The target is the antitoxin Xre/MbcA/ParS-like toxin-binding domain-containing protein from Leifsonia.

Target sequence: MAPRGKDKEVIWLAQCLLDGIGASLLSRLAGTESPLGAYVWPEWGDPGPDAAEAARVRVAYDVWKMLAPRRGDDWVVEWLMTPNPVVGRRPADAIAADDFAGVLQAAQFVRDGDALDDPDEDEEYEEEL

Starting minibinder: SELYEKMSKLYKKYNIDPKKYPIDRVIEIIREQIGPNLSDEEILEEVEKLLKYLNRKLEKQKQ

The predicted pose of the binder on its target:
């Protein structure tokens, strides 16, 4: 018996992702075999996401929250679908394969790099006189 | 219509109740989310993917 509160939370996370990255990408990373599989959960409520689908949605949500505030939804969509050397494949496909650690590490590198790559204008303007 | 007959056959093939997942609503979602100008054969292809997913999930619940 799955906890009802956790099921409702995952469906809510999925709804946020539907709004941000779309049904087709969400369904792909959740591994639903149909580009509409994840649309079923909020539309009819039954069947809901299983444990594997829920884990994939949570990781996708973490990545989206990590990157979208600075980069925007469109950038995150492209990033998820672009082969990534840290991940070894498309991050979306790695998530669908339950290969989460590399995806989270790759997302962390982007966020950490963004913090370090704030405009280097101060370094380039070191010669004042 | 011929599309509805084929949809009904797919629903029976995968043991999906059309009262729970109405055929008209499924077609509407496909046109909204995949493409508004899909041929009947393209619609049926996407329907079969969705019904296969639903069948796999619903059959697991019976276990």

All structures and binding outcomes here are computed rather than measured, so they may be mistaken.

## Round 1: I34->L

The binder substitution I34->L ranks higher than the start and becomes the reference, the design on which new substitutions are made and judged. Both side chains, on helix 2, rest against target P35 and L36. With the partners unchanged, leucine's shape may simply suit this nonpolar patch better.

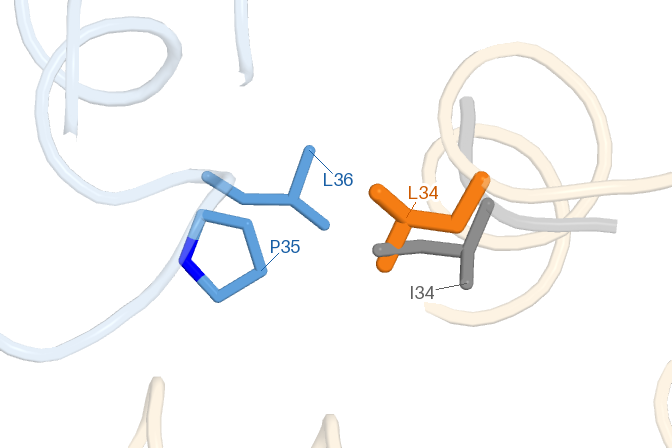
I34->L beside target P35 and L36, with the old side chain gray, the new one orange and target residues blue. In every panel, a dashed line is a polar contact in that particular model; the discussion ignores those that don't recur across predictions.

## Round 2: Four positions in helix 3

Together, E46->V, K49->Q, L50->Q and L58->K rank far lower and are dropped. In the reference, binder E46 grazes target P35, K49 and L50 meet target S34, L50 also covers target L36, and L58 lies on target P47. The variant cannot be placed reliably. Making the two leucines polar is a plausible cause, but no substitution is isolated.

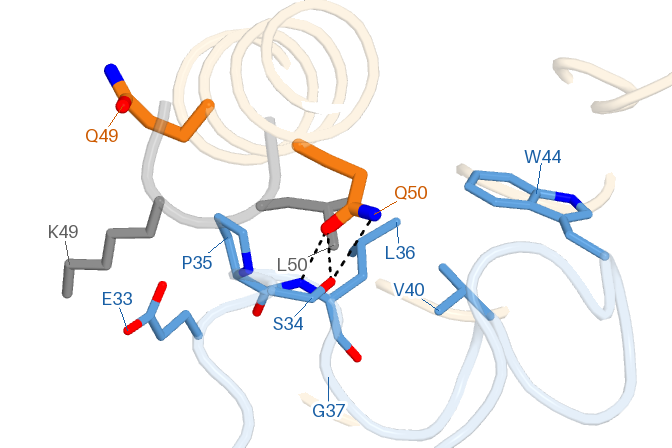
L50->Q and K49->Q near target S34, P35, L36 and V40.

## Round 3: L54->R

With L54->R, the design ranks far lower, and the reference stands. The helix 3 leucine sits against target V40 and P47, while the arginine variant yields no trustworthy complex. In this sequence, a long, charged side chain may be hard to fit against those nonpolar partners.

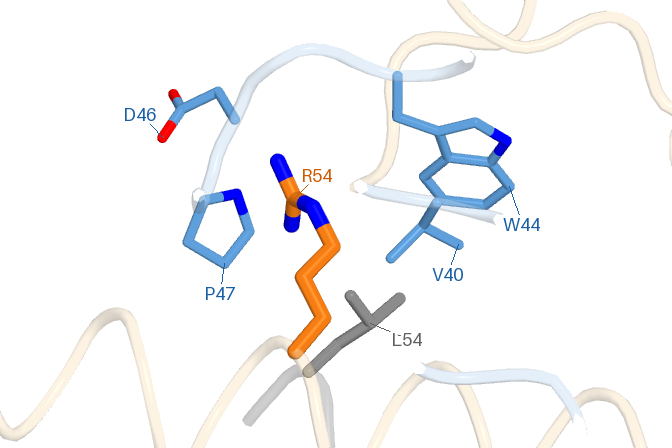
L54->R with target V40, W44, D46 and P47.

## Round 4: Q33->G

Q33->G ranks lower and is not kept. Glutamine in helix 2 lies across target L36 and Y39, which glycine hardly reaches, and binder I29 also loses target L36. New contacts elsewhere, including binder L50 with target V40, apparently do not make up for the thinner packing.

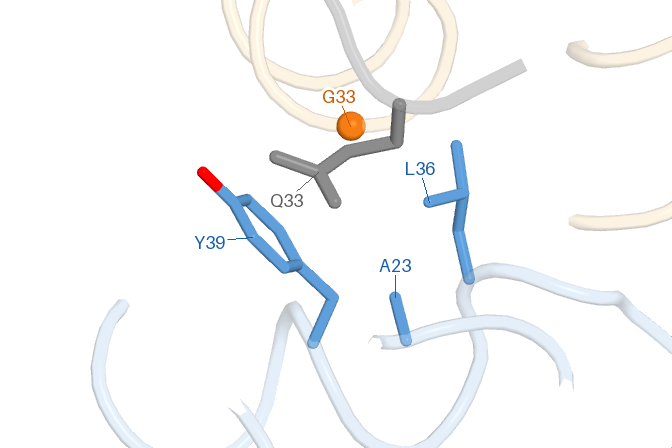
Q33->G beside target L36 and Y39.

## Round 5: N37->D

The ranking is essentially unchanged by N37->D, so the reference keeps asparagine. Neither residue at this binder loop position has a lasting contact with the target, which may be why the added charge matters little.

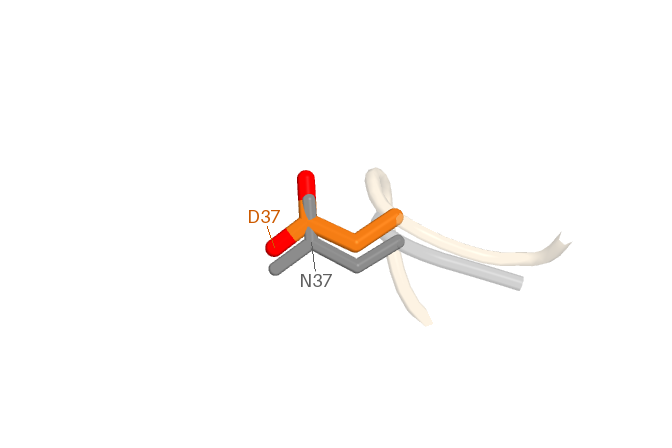
N37->D, with no target residue near enough to draw.

## Round 6: L50->S

L50->S ranks far below the reference and is discarded. Leucine in helix 3 covers target S34 and L36, and with serine no dependable binding arrangement emerges. A small polar group probably cannot replace that hydrophobic cover, a reading that also fits the glutamine in round 2.

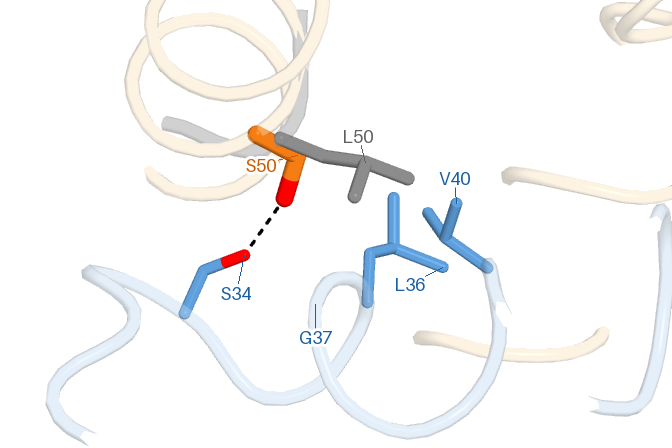
L50->S among target S34, L36, G37 and V40.

## Round 7: Helix 2 and position 56

The combination of I29->L, E32->K, Q33->A and R56->K ranks lower and is set aside. Binder L29 keeps target E43 and W44 but loses L36 and Y39, and binder A33 and L34 also lose target L36. Binder K32 now leans on target Y39, while K56 preserves the salt bridge to target E33. As in round 4, uncovering target L36 may be the cost, though the effects cannot be separated.

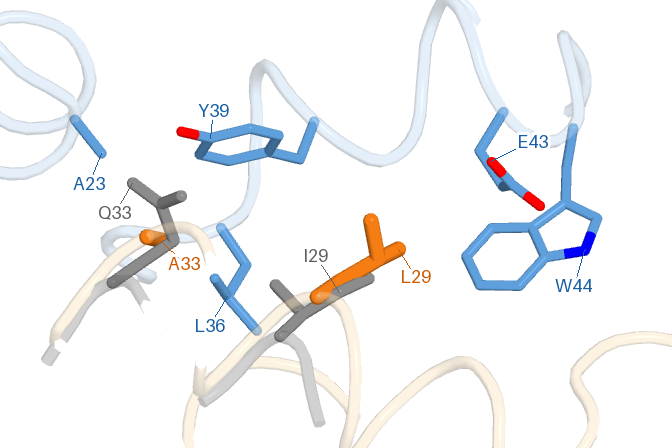
I29->L and Q33->A with target L36, Y39, E43 and W44.

## Round 8: Positions 21, 30, 34 and 53

A variant carrying Y21->H, I30->F, L34->M and Y53->D ranks far lower, leaving the reference in place. Its position on the target is uncertain. In the reference, binder Y21 touches target W44, and I30 and L34 meet target L36. Binder Y53 fits against target T32 and G37 and hydrogen-bonds to target W41 and E53. Aspartate lacks that reach and could repel the target glutamate, making it a suspect, although it is not tested alone.

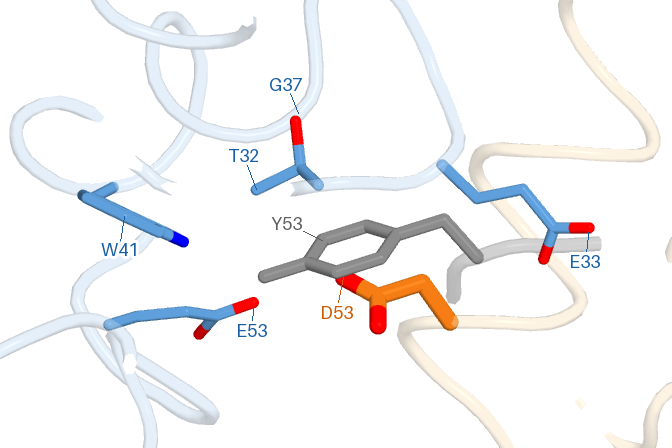
Y53->D near target T32, G37, W41 and E53.

## Round 9: K57->F

K57->F ranks far lower, so lysine stays. From helix 3, it runs along target P47 and D50, hydrogen-bonds to the backbone of G48 and forms a salt bridge with E53. Phenylalanine can supply neither polar interaction, which may explain why no reliable complex is predicted.

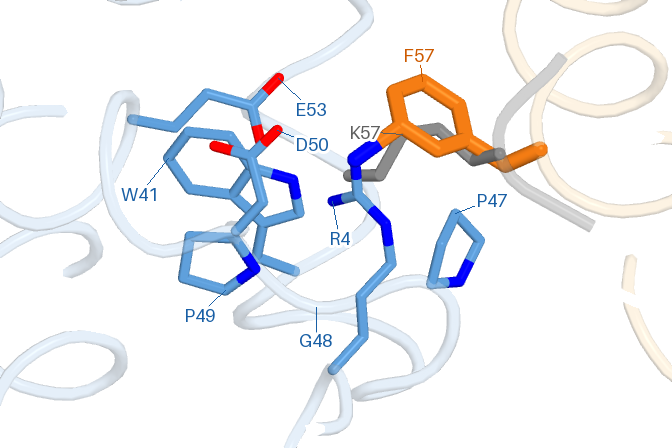
K57->F beside target P47, G48, D50 and E53.

## Round 10: V47->A

With V47->A, the design ranks higher and becomes the reference. Neither valine nor alanine at this helix 3 position consistently touches the target, so contacts do not explain the gain. Alanine's greater preference for helices is one possibility.

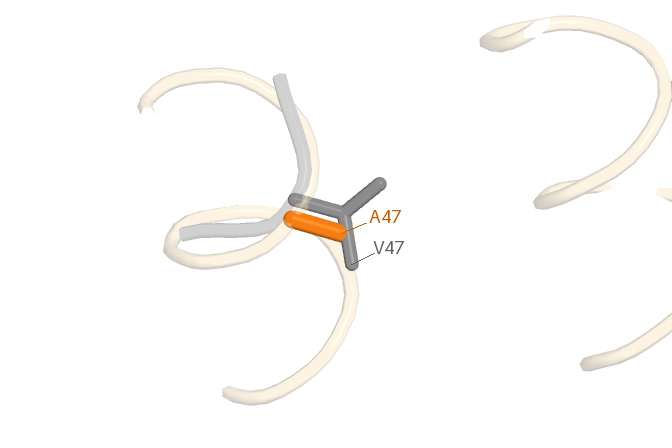
V47->A, with no target residue within drawing distance.

## Round 11: R25->K

R25->K ranks far lower and is rejected. Like arginine, lysine on helix 2 pairs with target E43 and lies against W44. The only contact lost is elsewhere, between binder L54 and target V40, which hardly explains so large a drop. Arginine's broad, flat guanidinium group may offer something that charge alone does not.

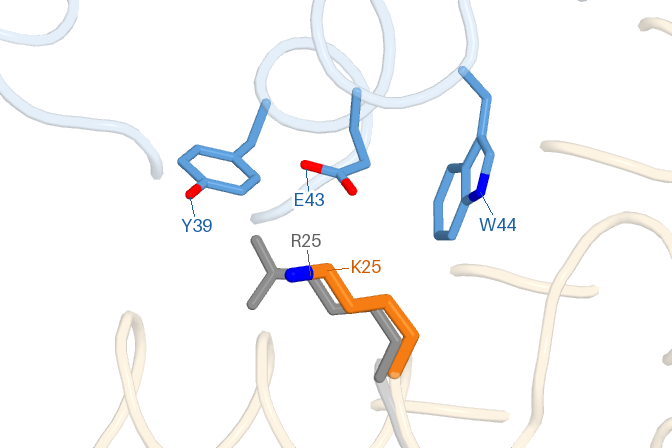
R25->K with target Y39, E43 and W44.

## Round 12: L54->R with A47 present

Repeated on the reference that now carries A47, L54->R again ranks far lower and is not adopted. Arginine keeps target P47 but trades V40 for W44. Binder L50 also gains target W44, while binder R25 and I29 lose it and K20 stops packing against target D46. The arginine seems to disturb the packing around the tryptophan without earning hydrogen bonds in return.

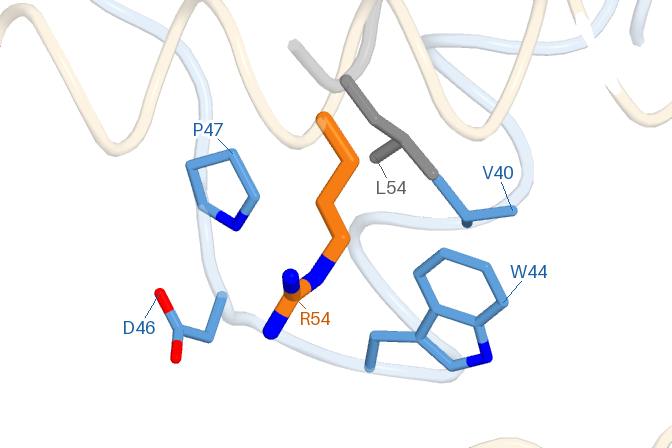
L54->R near target V40, W44, D46 and P47.

## Round 13: Positions 33, 54, 55 and 61

Made together, Q33->G, L54->R, N55->S and Q61->A rank higher, and all four enter the reference. Binder R54 gives up leucine's packing on target V40 and P47, rests on W44 and hydrogen-bonds to the backbone of W44, D46 and P47. Arginine's donor groups are well suited to a loop's exposed carbonyls.

Binder A61 touches target P47 in place of glutamine's hydrogen bond to target D46, and binder K20 and Y21 also release D46. Binder G33 only brushes target L36, and S55 has no regular partner. Meanwhile, binder E32 gains a hydrogen bond to target Y39, I29 reaches target V40, and L50 reaches target W44.

Since Q33->G and L54->R each rank lower alone, the benefit appears to depend on the combination. Perhaps freeing target D46 lets arginine reach the loop backbone, but no variant isolates this.

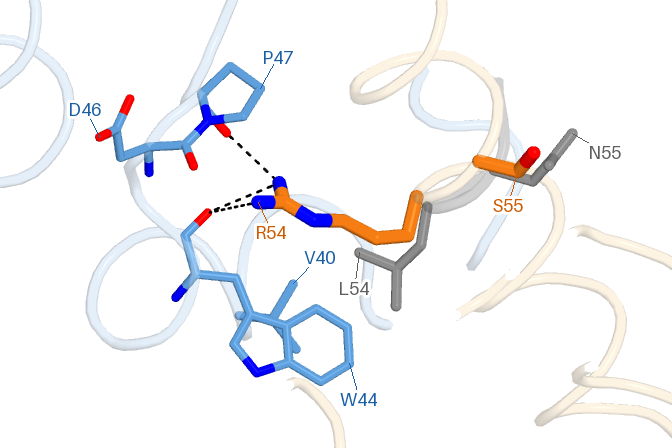
L54->R and N55->S with target V40, W44, D46 and P47.

## Round 14: K49->R

K49->R ranks lower, and the reference retains lysine. The helix 3 lysine sits against target S34, whereas arginine only skims E33, S34 and P35. Binder L34 loses target P35 and binder L50 loses target S34, suggesting that the bulkier tip loosens the fit along this loop.

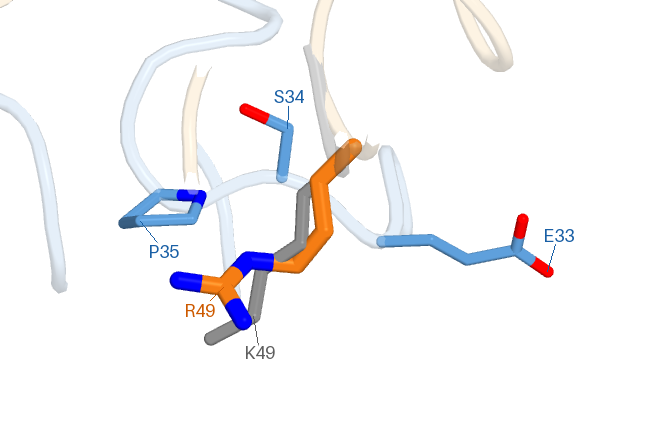
K49->R beside target E33, S34 and P35.

## Round 15: Positions 33, 49, 54 and 55

The set G33->Q, K49->S, R54->L and S55->N ranks far lower and is dropped. Binder Q33 and L54 recover their earlier partners, K20 and Y21 return to target D46, and S49 still meets target S34. Gone are R54's hydrogen bonds to the target backbone and the contacts that binder I29, E32 and L50 gain in round 13. Losing that network probably matters, though K49->S may contribute.

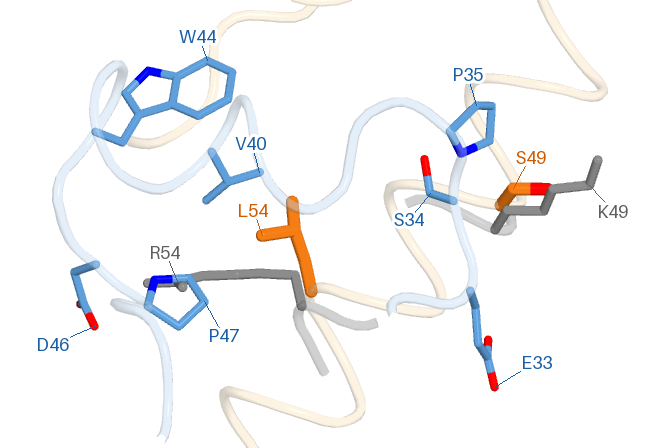
R54->L and K49->S near target S34, V40, W44, D46 and P47.

## Round 16: Positions 32, 33, 46 and 49

With E32->R, G33->A, E46->N and K49->P, the design ranks far lower, and none is kept. No credible placement is found. Proline could distort helix 3 where binder K49 meets target S34, and replacing binder E32 may cost its hydrogen bond to target Y39. Neither explanation is tested separately.

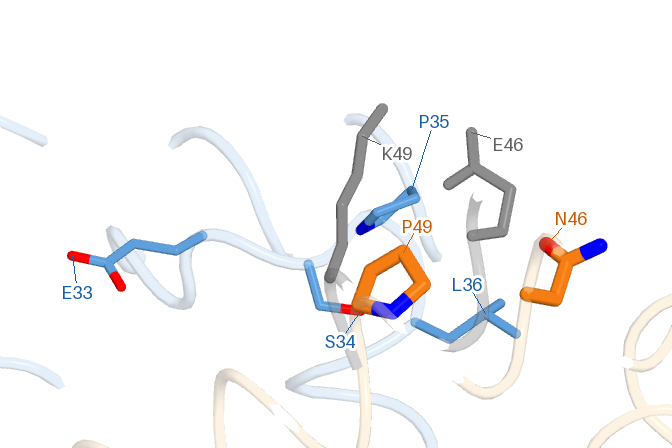
K49->P and E46->N with target E33, S34, P35 and L36.

## Round 17: Y21->L

Y21->L ranks far below the reference, so tyrosine remains. Both residues in this binder loop touch target W44, leaving the drop unexplained by contacts. An aromatic ring may complement the tryptophan better than a branched aliphatic chain does.

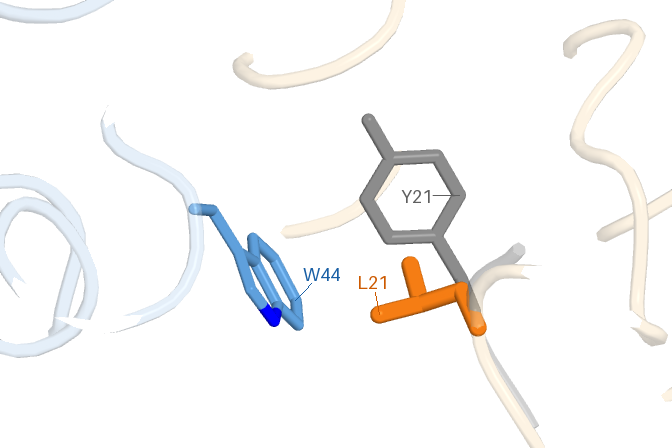
Y21->L beside target W44.

## Round 18: Positions 21, 26, 30 and 56

Y21->H, V26->T, I30->V and R56->K together rank about level with the reference, which is retained. Binder H21 still meets target W44, V30 keeps target L36, and K56 keeps the salt bridge to target E33. Binder T26 only grazes target W44, and L50 loses target S34. Tolerance of histidine in this combination fits the idea that position 21 favors a ring.

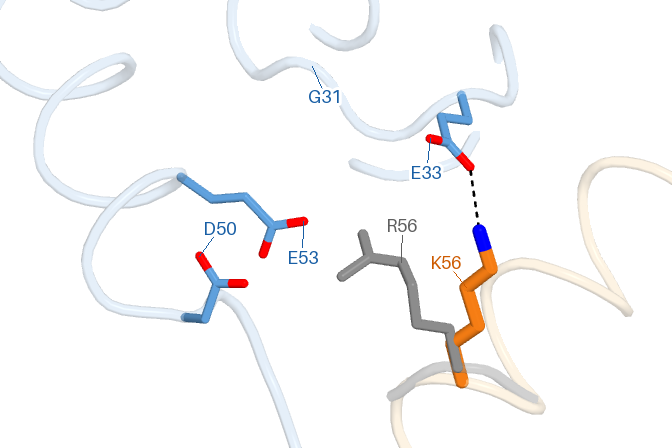
R56->K near target G31, E33, D50 and E53.

## The resulting design

The best design is the reference from round 13. It ranks far higher than the start, has a confidently predicted interface, and carries Q33->G, I34->L, V47->A, L54->R, N55->S and Q61->A.

Final sequence: SELYEKMSKLYKKYNIDPKKYPIDRVIEIIREGLGPNLSDEEILEEAEKLLKYRSRKLEKAKQ

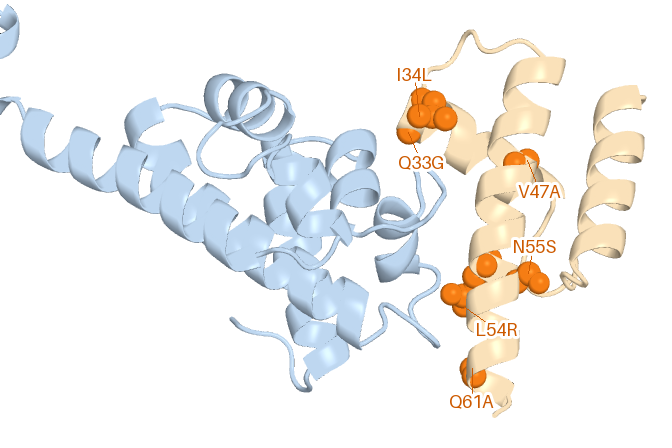
The whole final complex, with the target pale blue, the binder pale orange and side chains that differ from the start as orange spheres.

## What this target wants

The predictions favor hydrophobic cover over target P35, L36, Y39, V40 and W44, supplied by binder V26, I29, I30, L34 and especially L50. Beside target W44, they prefer a ring at binder position 21 and arginine at 25, which also pairs with target E43.

Around this core, they favor specific polar partners: binder Y53 for target W41 and E53, K57 for target G48, D50 and E53, and a positive residue at 56 for target E33. Binder E32 and K60 add links to target Y39 and D50, respectively. Lysine is preferred to arginine at binder position 49, and alanine to valine at 47. Arginine at 54 is favored when it hydrogen-bonds to the target loop backbone, seen here only alongside G33, S55 and A61, so these four are best kept together.

The predictions argue against a polar residue at binder position 50, phenylalanine at 57, leucine at 21, lysine at 25, and introducing G33 or R54 alone. Aspartate at 53 and proline at 49 are also suspect, though that evidence comes only from combined substitutions.